Changing a minibinder against UPF0235 protein Mal15_14770

The target was UPF0235 protein Mal15_14770, from Planctomycetota.

Target sequence: MNERWDCKQVDAQTIRFRVRVTPKAKQATVGGTHDGALKVAVTEAPENGKANQAVVKAIAKQLSISRSSVAIVSGQTSRVKSVEVHGVSADQATERLGV

Starting binder sequence: SLREELERLLEEVRKLIERIAKEKDEKKLEELIEQILEIMRRAVRRAVEVRGEEARRAMSLFFFKVYRGPSQIQVPSEELYRKMQEISSSFFSQ

Here is the predicted structure of the unmutated complex.
């Protein structure tokens, strides 16, 4: 069917989706999907905290929202993470992320 | 107001989350988690009394801020997140 990322509307103001993170990339990118997860590449090493902060920053930038509106809620030590975003609808996120 | 009450409760929760991040004793960790859950249940009870879309909006932000906190830190306990998710899911299942 669709070009599908696994994005769920948790409530009227919060969405949840999975990201697949590529650390130590040549350049930071957000876009595309892999097995329903949004692809995010960051230049930082996979060390706990640094890559995660870069992921939050990249998502917030792509969605034109504050980093405080993005949270990694599971998979903090995994390349596949669950992320919640507040203040953006699933439709808006789909449009802004090109997915 | 509900929002003012939630901000005060969020500050209490934030302090407990900071302690969870540093706590190694599993019994004390469980006690801290339960304290946070009780604060969330109090917030839910208050929001049910206030009712309406604005109360639901305030609670959406409250739950999100509990996970995110005032700094960009990892959720300190996935068990805490899962239990909080049960409370939030129950609240929004209308």

All structures and binding effects described here were computed, not measured.

The first trial made Leu61Tyr + Phe64Leu + Gln74Asp + Val75Arg in the binder. In helix 3, Leu61 touched target His86, and Phe64 lay against target Ser69, Val70, Ala71, Glu84, Val85 and His86. In the following loop, Gln74 and Val75 touched target Gln76 and Val73, respectively. The set was predicted to destabilize the complex greatly, so the starting sequence remained the working design. No reliable binding mode emerged. Shrinking the broadly engaged Phe64 was a plausible cause, though not an isolated one.

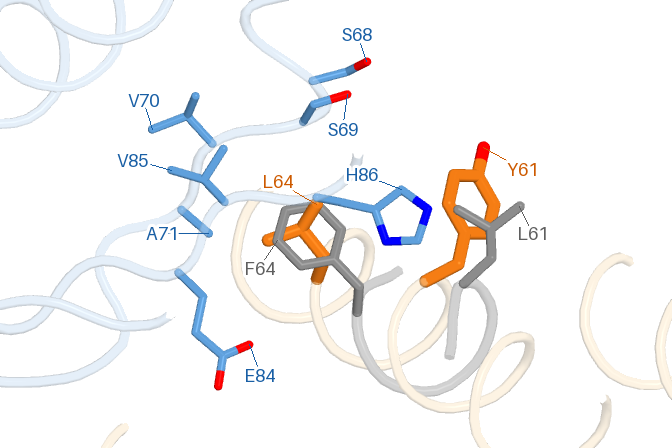
Binder changes Phe64Leu and Leu61Tyr, with old side chains in gray and new ones in orange, beside target residues in blue, including Ser69, Ala71 and His86. In every panel, a dashed line is a polar contact in that particular model; the text counts only contacts that most of the models share.

The second trial made Tyr67Arg in helix 3, where the tyrosine rested against target Glu84. This was predicted to stabilize the complex greatly, and it became the working design. Arg67 kept the packing and added a salt bridge to Glu84. A long, positive side chain probably suited this acidic neighbor better than a neutral ring.

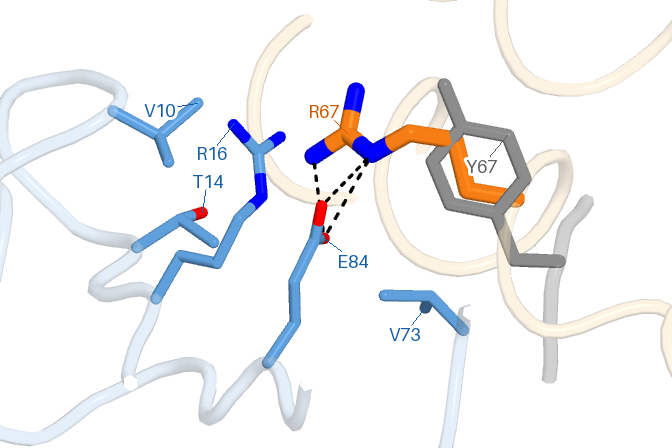
Binder change Tyr67Arg near target Arg16 and Glu84.

The third trial combined Arg67Lys + Gln72Val + Ile73Val + Phe92Gln. Arg67 paired with target Glu84, Gln72 hydrogen-bonded to the target backbone at Arg67 and Ile72, and Ile73 touched target Gly49, Asn52 and Gln53. Phe92, in helix 4, lay against target Asp11. Strong destabilization was predicted. The binder could not be placed reliably, so although lysine preserved the charge, its ability to replace arginine remained unknown.

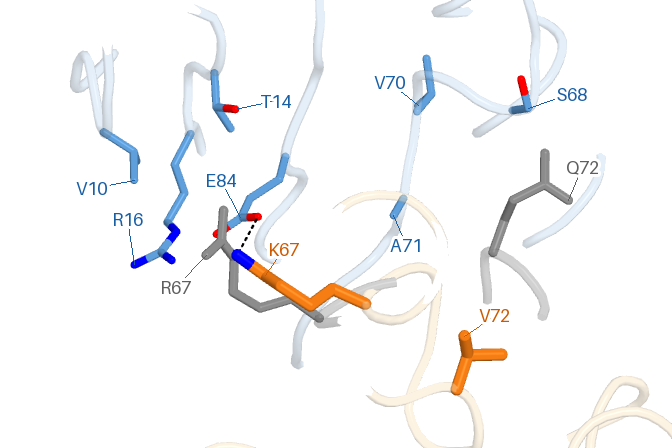
Binder changes Arg67Lys and Gln72Val with target Arg16, Ala71 and Glu84.

Next came Phe64Tyr + Ile73Ser + Val75His + Tyr81Trp. Phe64 covered the patch around target Ala71, Ile73 the patch around target Asn52, and Val75 touched target Val73. Tyr81, in helix 4, also touched Val73 and hydrogen-bonded to target Arg16 and Glu84. The complex was predicted to be much less stable. Tyr64 hydrogen-bonded to the target backbone from Ser68 to Ala71, and His75 to target Gln76, but Ser73 made no lasting contact and Trp81 lacked the tyrosine's hydrogen bonds. The new polar contacts apparently could not repay the losses.

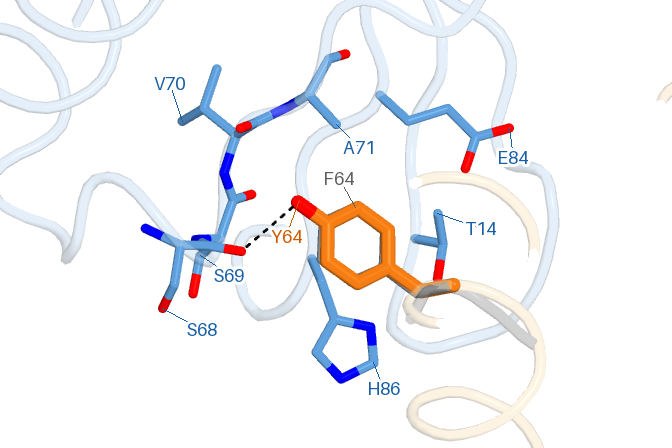
Binder change Phe64Tyr beside target Ser68, Ser69, Val70 and Ala71.

The fifth trial made Arg46Lys + Arg67Tyr + Gln74Glu + Gln85Asp. Arg46, in helix 2, had no lasting target contact, whereas Arg67 paired with target Glu84. Gln74 grazed target Gln76, and Gln85, in helix 4, grazed target Arg16 and Glu84. These changes were predicted to destabilize the complex severely and gave no dependable structure. Undoing the helpful arginine at position 67 probably contributed.

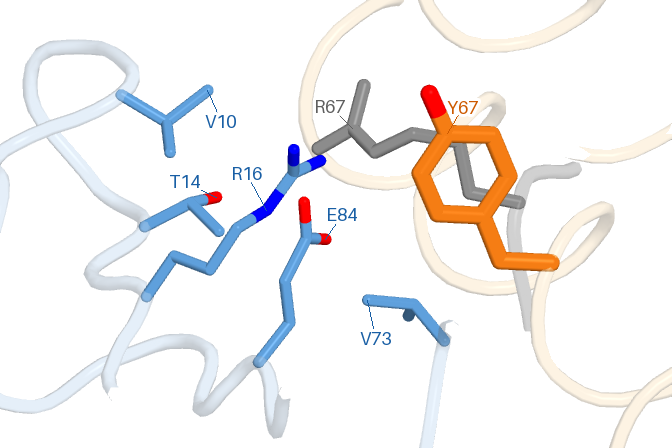
Binder change Arg67Tyr near target Arg16 and Glu84.

The sixth trial, Tyr81Lys, replaced the ring that touched target Val73 and hydrogen-bonded to target Arg16 and Glu84. This alone was predicted to destabilize the complex greatly, with no convincing placement of the binder. Lysine lacks both the flat packing surface and the hydroxyl, and Arg16 may have repelled its charge.

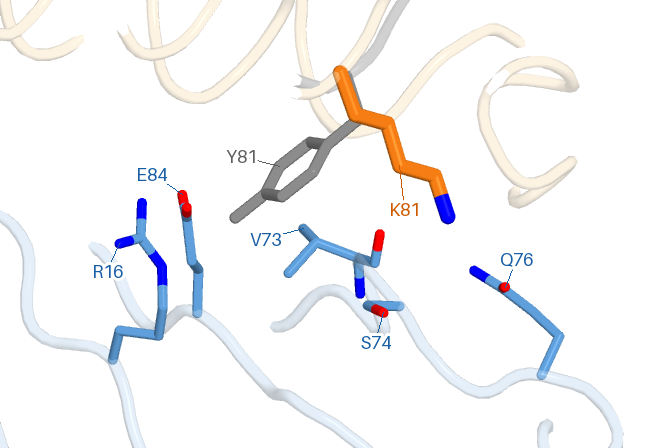
Binder change Tyr81Lys, overlaid on the working design's pose, with target Arg16, Val73 and Glu84.

The seventh trial joined Ile73Lys + Glu78Leu + Gln85Glu + Phe92His. Ile73 met target Gly49, Asn52 and Gln53, and Phe92 met target Asp11. Glu78 brushed target Ser74 through Gln76, and Gln85 brushed target Arg16 and Glu84. The prediction was a large destabilization. No trustworthy contacts were available, but making the hydrophobic positions 73 and 92 more polar may have cost packing.

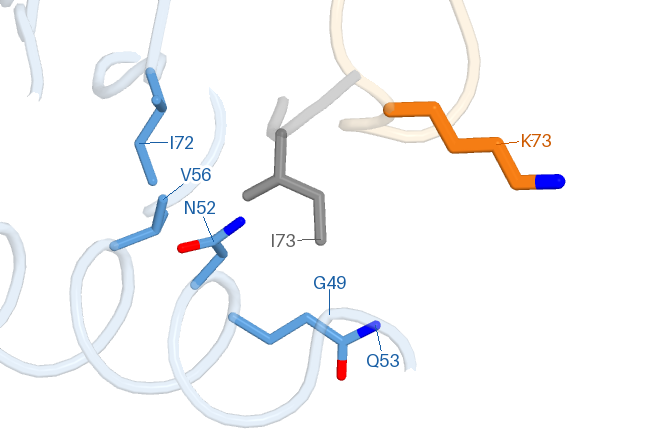
Binder change Ile73Lys, overlaid on the working design's pose, with target Gly49, Asn52 and Gln53.

In the eighth trial, Gln74Asn shortened a loop residue that only skimmed target Gln76. Predicted stability was essentially unchanged, and the change was not kept. Asn74 lightly touched target Ile72 and Gln76, while binder Val75 lost its contact with target Val73. These loop contacts seemed to contribute little.

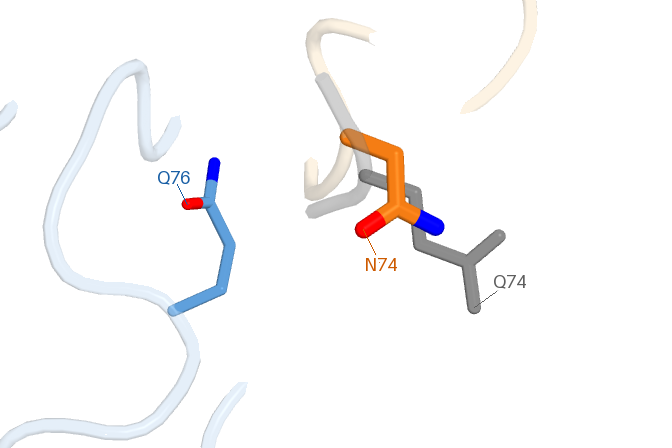
Binder change Gln74Asn beside target Gln76.

The ninth trial made Leu29Arg + Gly69Ala + Gln85Asp + Ser90Ala. Gln85 lightly touched target Arg16 and Glu84, while the others, in helices 2, 3 and 4, had no lasting target contact. The set was predicted to stabilize the complex and was carried forward. Asp85 formed a salt bridge with target Arg16, and the other three stayed out of contact. The binder shifted, gaining a hydrogen bond from Glu78 to the backbone of target Gly75 and losing those made by Gln72. Both the charge pair and alanine's preference for helices may have helped. Asp85 had also appeared in the rejected fifth trial, so it did not guarantee a gain.

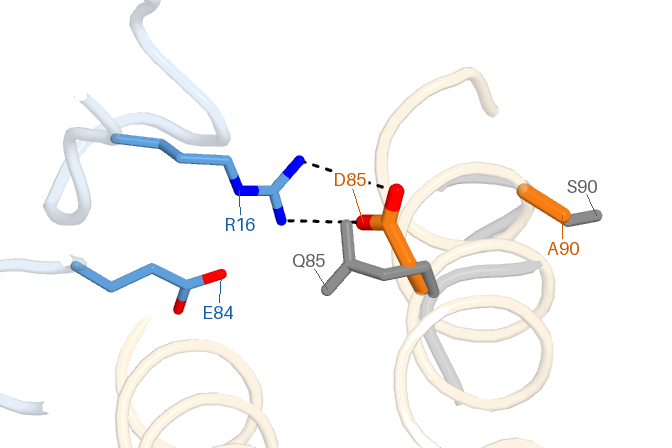
Binder changes Gln85Asp and Ser90Ala with target Arg16 and Glu84.

The tenth trial, Phe92Leu, replaced the ring lying against target Asp11. It was predicted to destabilize the complex sharply and left the binding mode unresolved. Since leucine is also hydrophobic, the ring's size or shape probably mattered, though this modest contact hardly explained so large an effect.

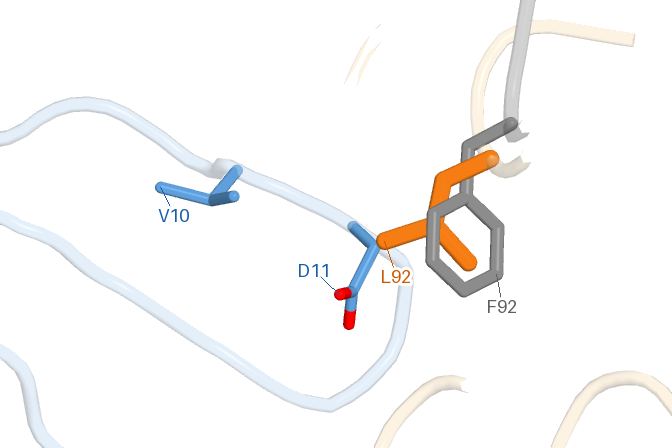
Binder change Phe92Leu, overlaid on the working design's pose, with target Val10 and Asp11.

The eleventh trial made Phe64Glu + Ser77Leu + Glu78His + Tyr81Glu. Phe64 and Tyr81 both contacted target Glu84 and nearby strand residues, Ser77 grazed target Gln76, and Glu78 met target Ser74 and Gly75. A far less stable complex was predicted, without a dependable arrangement. Replacing two rings with acids likely removed packing and brought repulsion from Glu84.

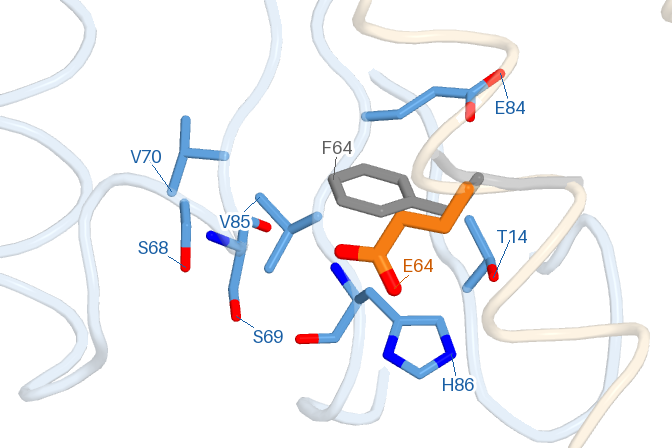
Binder change Phe64Glu, overlaid on the working design's pose, with target Ser69, Glu84 and His86.

The twelfth trial combined Val44Ala + Val48Leu + Ser71Gly + Pro76Ile. Ser71, in helix 3, brushed target Ile72 and Gln76, while the helix 2 valines and the loop proline had no lasting target contact. Predicted to stabilize the complex, this variant became the working design. Ile76 now rested against target Gln76, and the other new residues made no persistent contact. The added packing may have helped, as may adjustments within the binder, but their effects could not be separated.

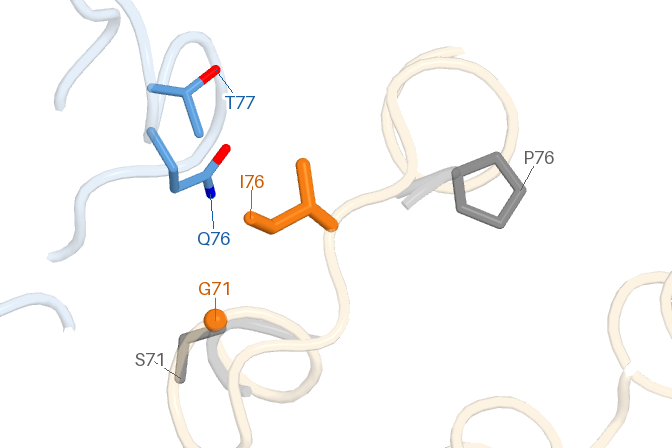
Binder changes Pro76Ile and Ser71Gly near target Gln76 and Thr77, with the earlier binder overlaid on the new pose.

The thirteenth trial made Arg42Glu + Gln72Glu + Tyr81Leu + Phe92Leu. Arg42 and, by now, Gln72 lacked lasting target contacts. Tyr81 engaged target Arg16, Val73, Ser74 and Glu84, and Phe92 touched target Asp11. The changes were predicted to destabilize the complex heavily, and no credible pose emerged. Phe92Leu had been costly alone, and leucine at 81 could not supply the hydroxyl's hydrogen bonds, so both were likely contributors.

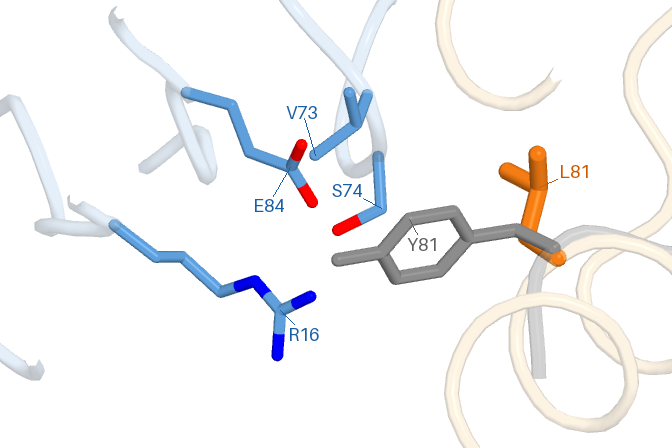
Binder change Tyr81Leu, overlaid on the working design's pose, with target Arg16, Val73 and Glu84.

The fourteenth trial, Arg68Ala, trimmed a helix 3 residue that touched target Ala71 and hydrogen-bonded to the backbone of target Ser68. The predicted effect was about neutral, and arginine was retained. Ala68 scarcely reached Ala71, but binder Leu61, Gly71 and Gln72 gained hydrogen bonds to target His86, Gln76 and Asn52, respectively. The arginine's contacts appeared either minor or replaceable.

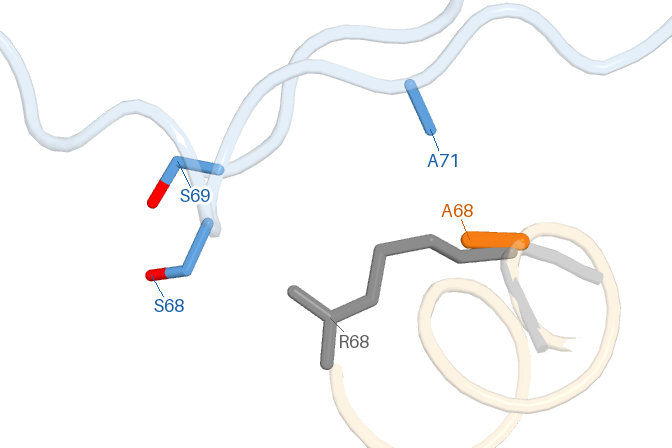
Binder change Arg68Ala beside target Ser68, Ser69 and Ala71.

The fifteenth trial, Arg68Phe, put a ring at that same site beside target Ser68 and Ala71. It was predicted to destabilize the complex greatly. Phe68 touched target Ala71, Val73 and Glu84, but the binder shifted, and its Arg67 and Ile76 lost their packing against target Glu84 and Gln76. Because alanine was tolerated, rigid bulk was a likelier cause than the missing charge.

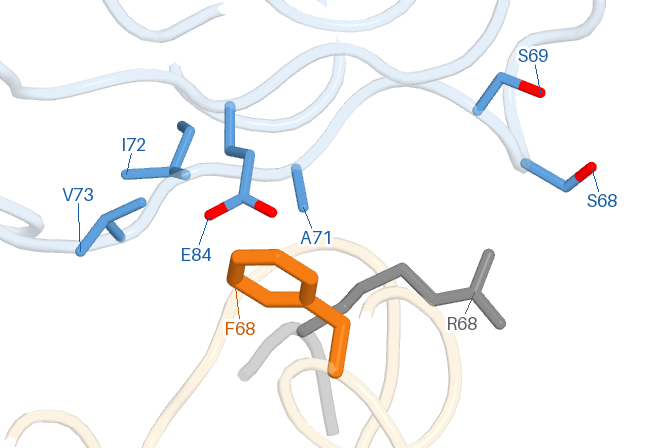
Binder change Arg68Phe with target Ala71, Val73 and Glu84.

The sixteenth trial made Arg56Ser + Arg57Thr + Arg67Ile + Tyr81Arg. Arg56 grazed target Gln13, which Arg57 held through packing and a backbone hydrogen bond. Arg67 and Tyr81 both engaged target Glu84 beside Arg16. A large destabilization was predicted. The binder sat differently, with Ser56 on target Gln53, Thr57 on target Gln76, Ile67 on target Ser68, and Arg81 just reaching target Ser69 and His86. Losing both polar partners of Glu84 may have released the earlier orientation.

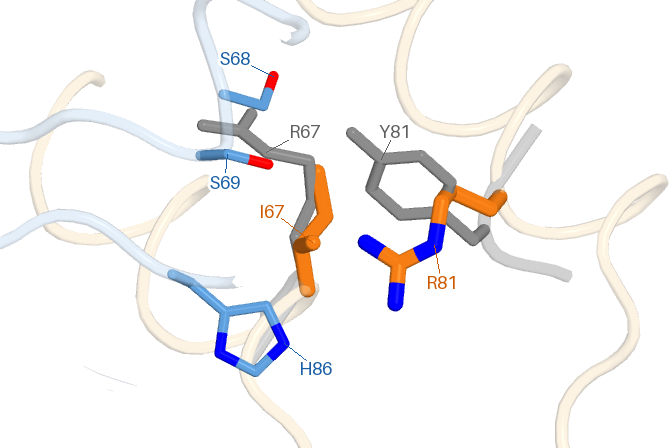
Binder changes Arg67Ile and Tyr81Arg near target Ser68, Ser69 and His86, with the earlier binder overlaid on the new pose.

The best design came from the twelfth trial and was predicted to form a far more stable complex than the starting binder. It carried Leu29Arg + Val44Ala + Val48Leu + Tyr67Arg + Gly69Ala + Ser71Gly + Pro76Ile + Gln85Asp + Ser90Ala.

Final binder sequence: SLREELERLLEEVRKLIERIAKEKDEKKREELIEQILEIMRRAARRALEVRGEEARRAMSLFFFKVRRAPGQIQVISEELYRKMDEISSAFFSQ

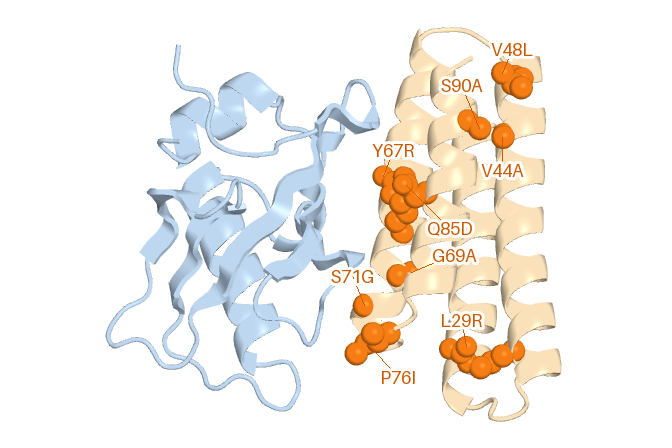
The whole final complex, with the target in pale blue, the binder in pale orange and side chains that differ from the start as orange spheres.

The predictions favored a binder that covered the target's strands and complemented its Arg16 and Glu84. On the binder, that meant arginine at 67 for Glu84, the clearest single gain despite its closeness to Arg16, and tyrosine at 81 to hydrogen-bond to both. Aspartate at 85 for Arg16 and isoleucine at 76 for target Gln76 were favored only within sets of changes. Phenylalanine was preferred at 92 against target Asp11 and, on less direct evidence, at 64 over target Ala71 and His86. Binder Ser60, never varied, supplied hydrogen bonds to target Asp11, Thr14 and His86. The predictions tolerated asparagine at 74 and alanine at 68, but argued against phenylalanine at 68, lysine at 81, leucine at 92, and gaining new contacts at the expense of these central ones.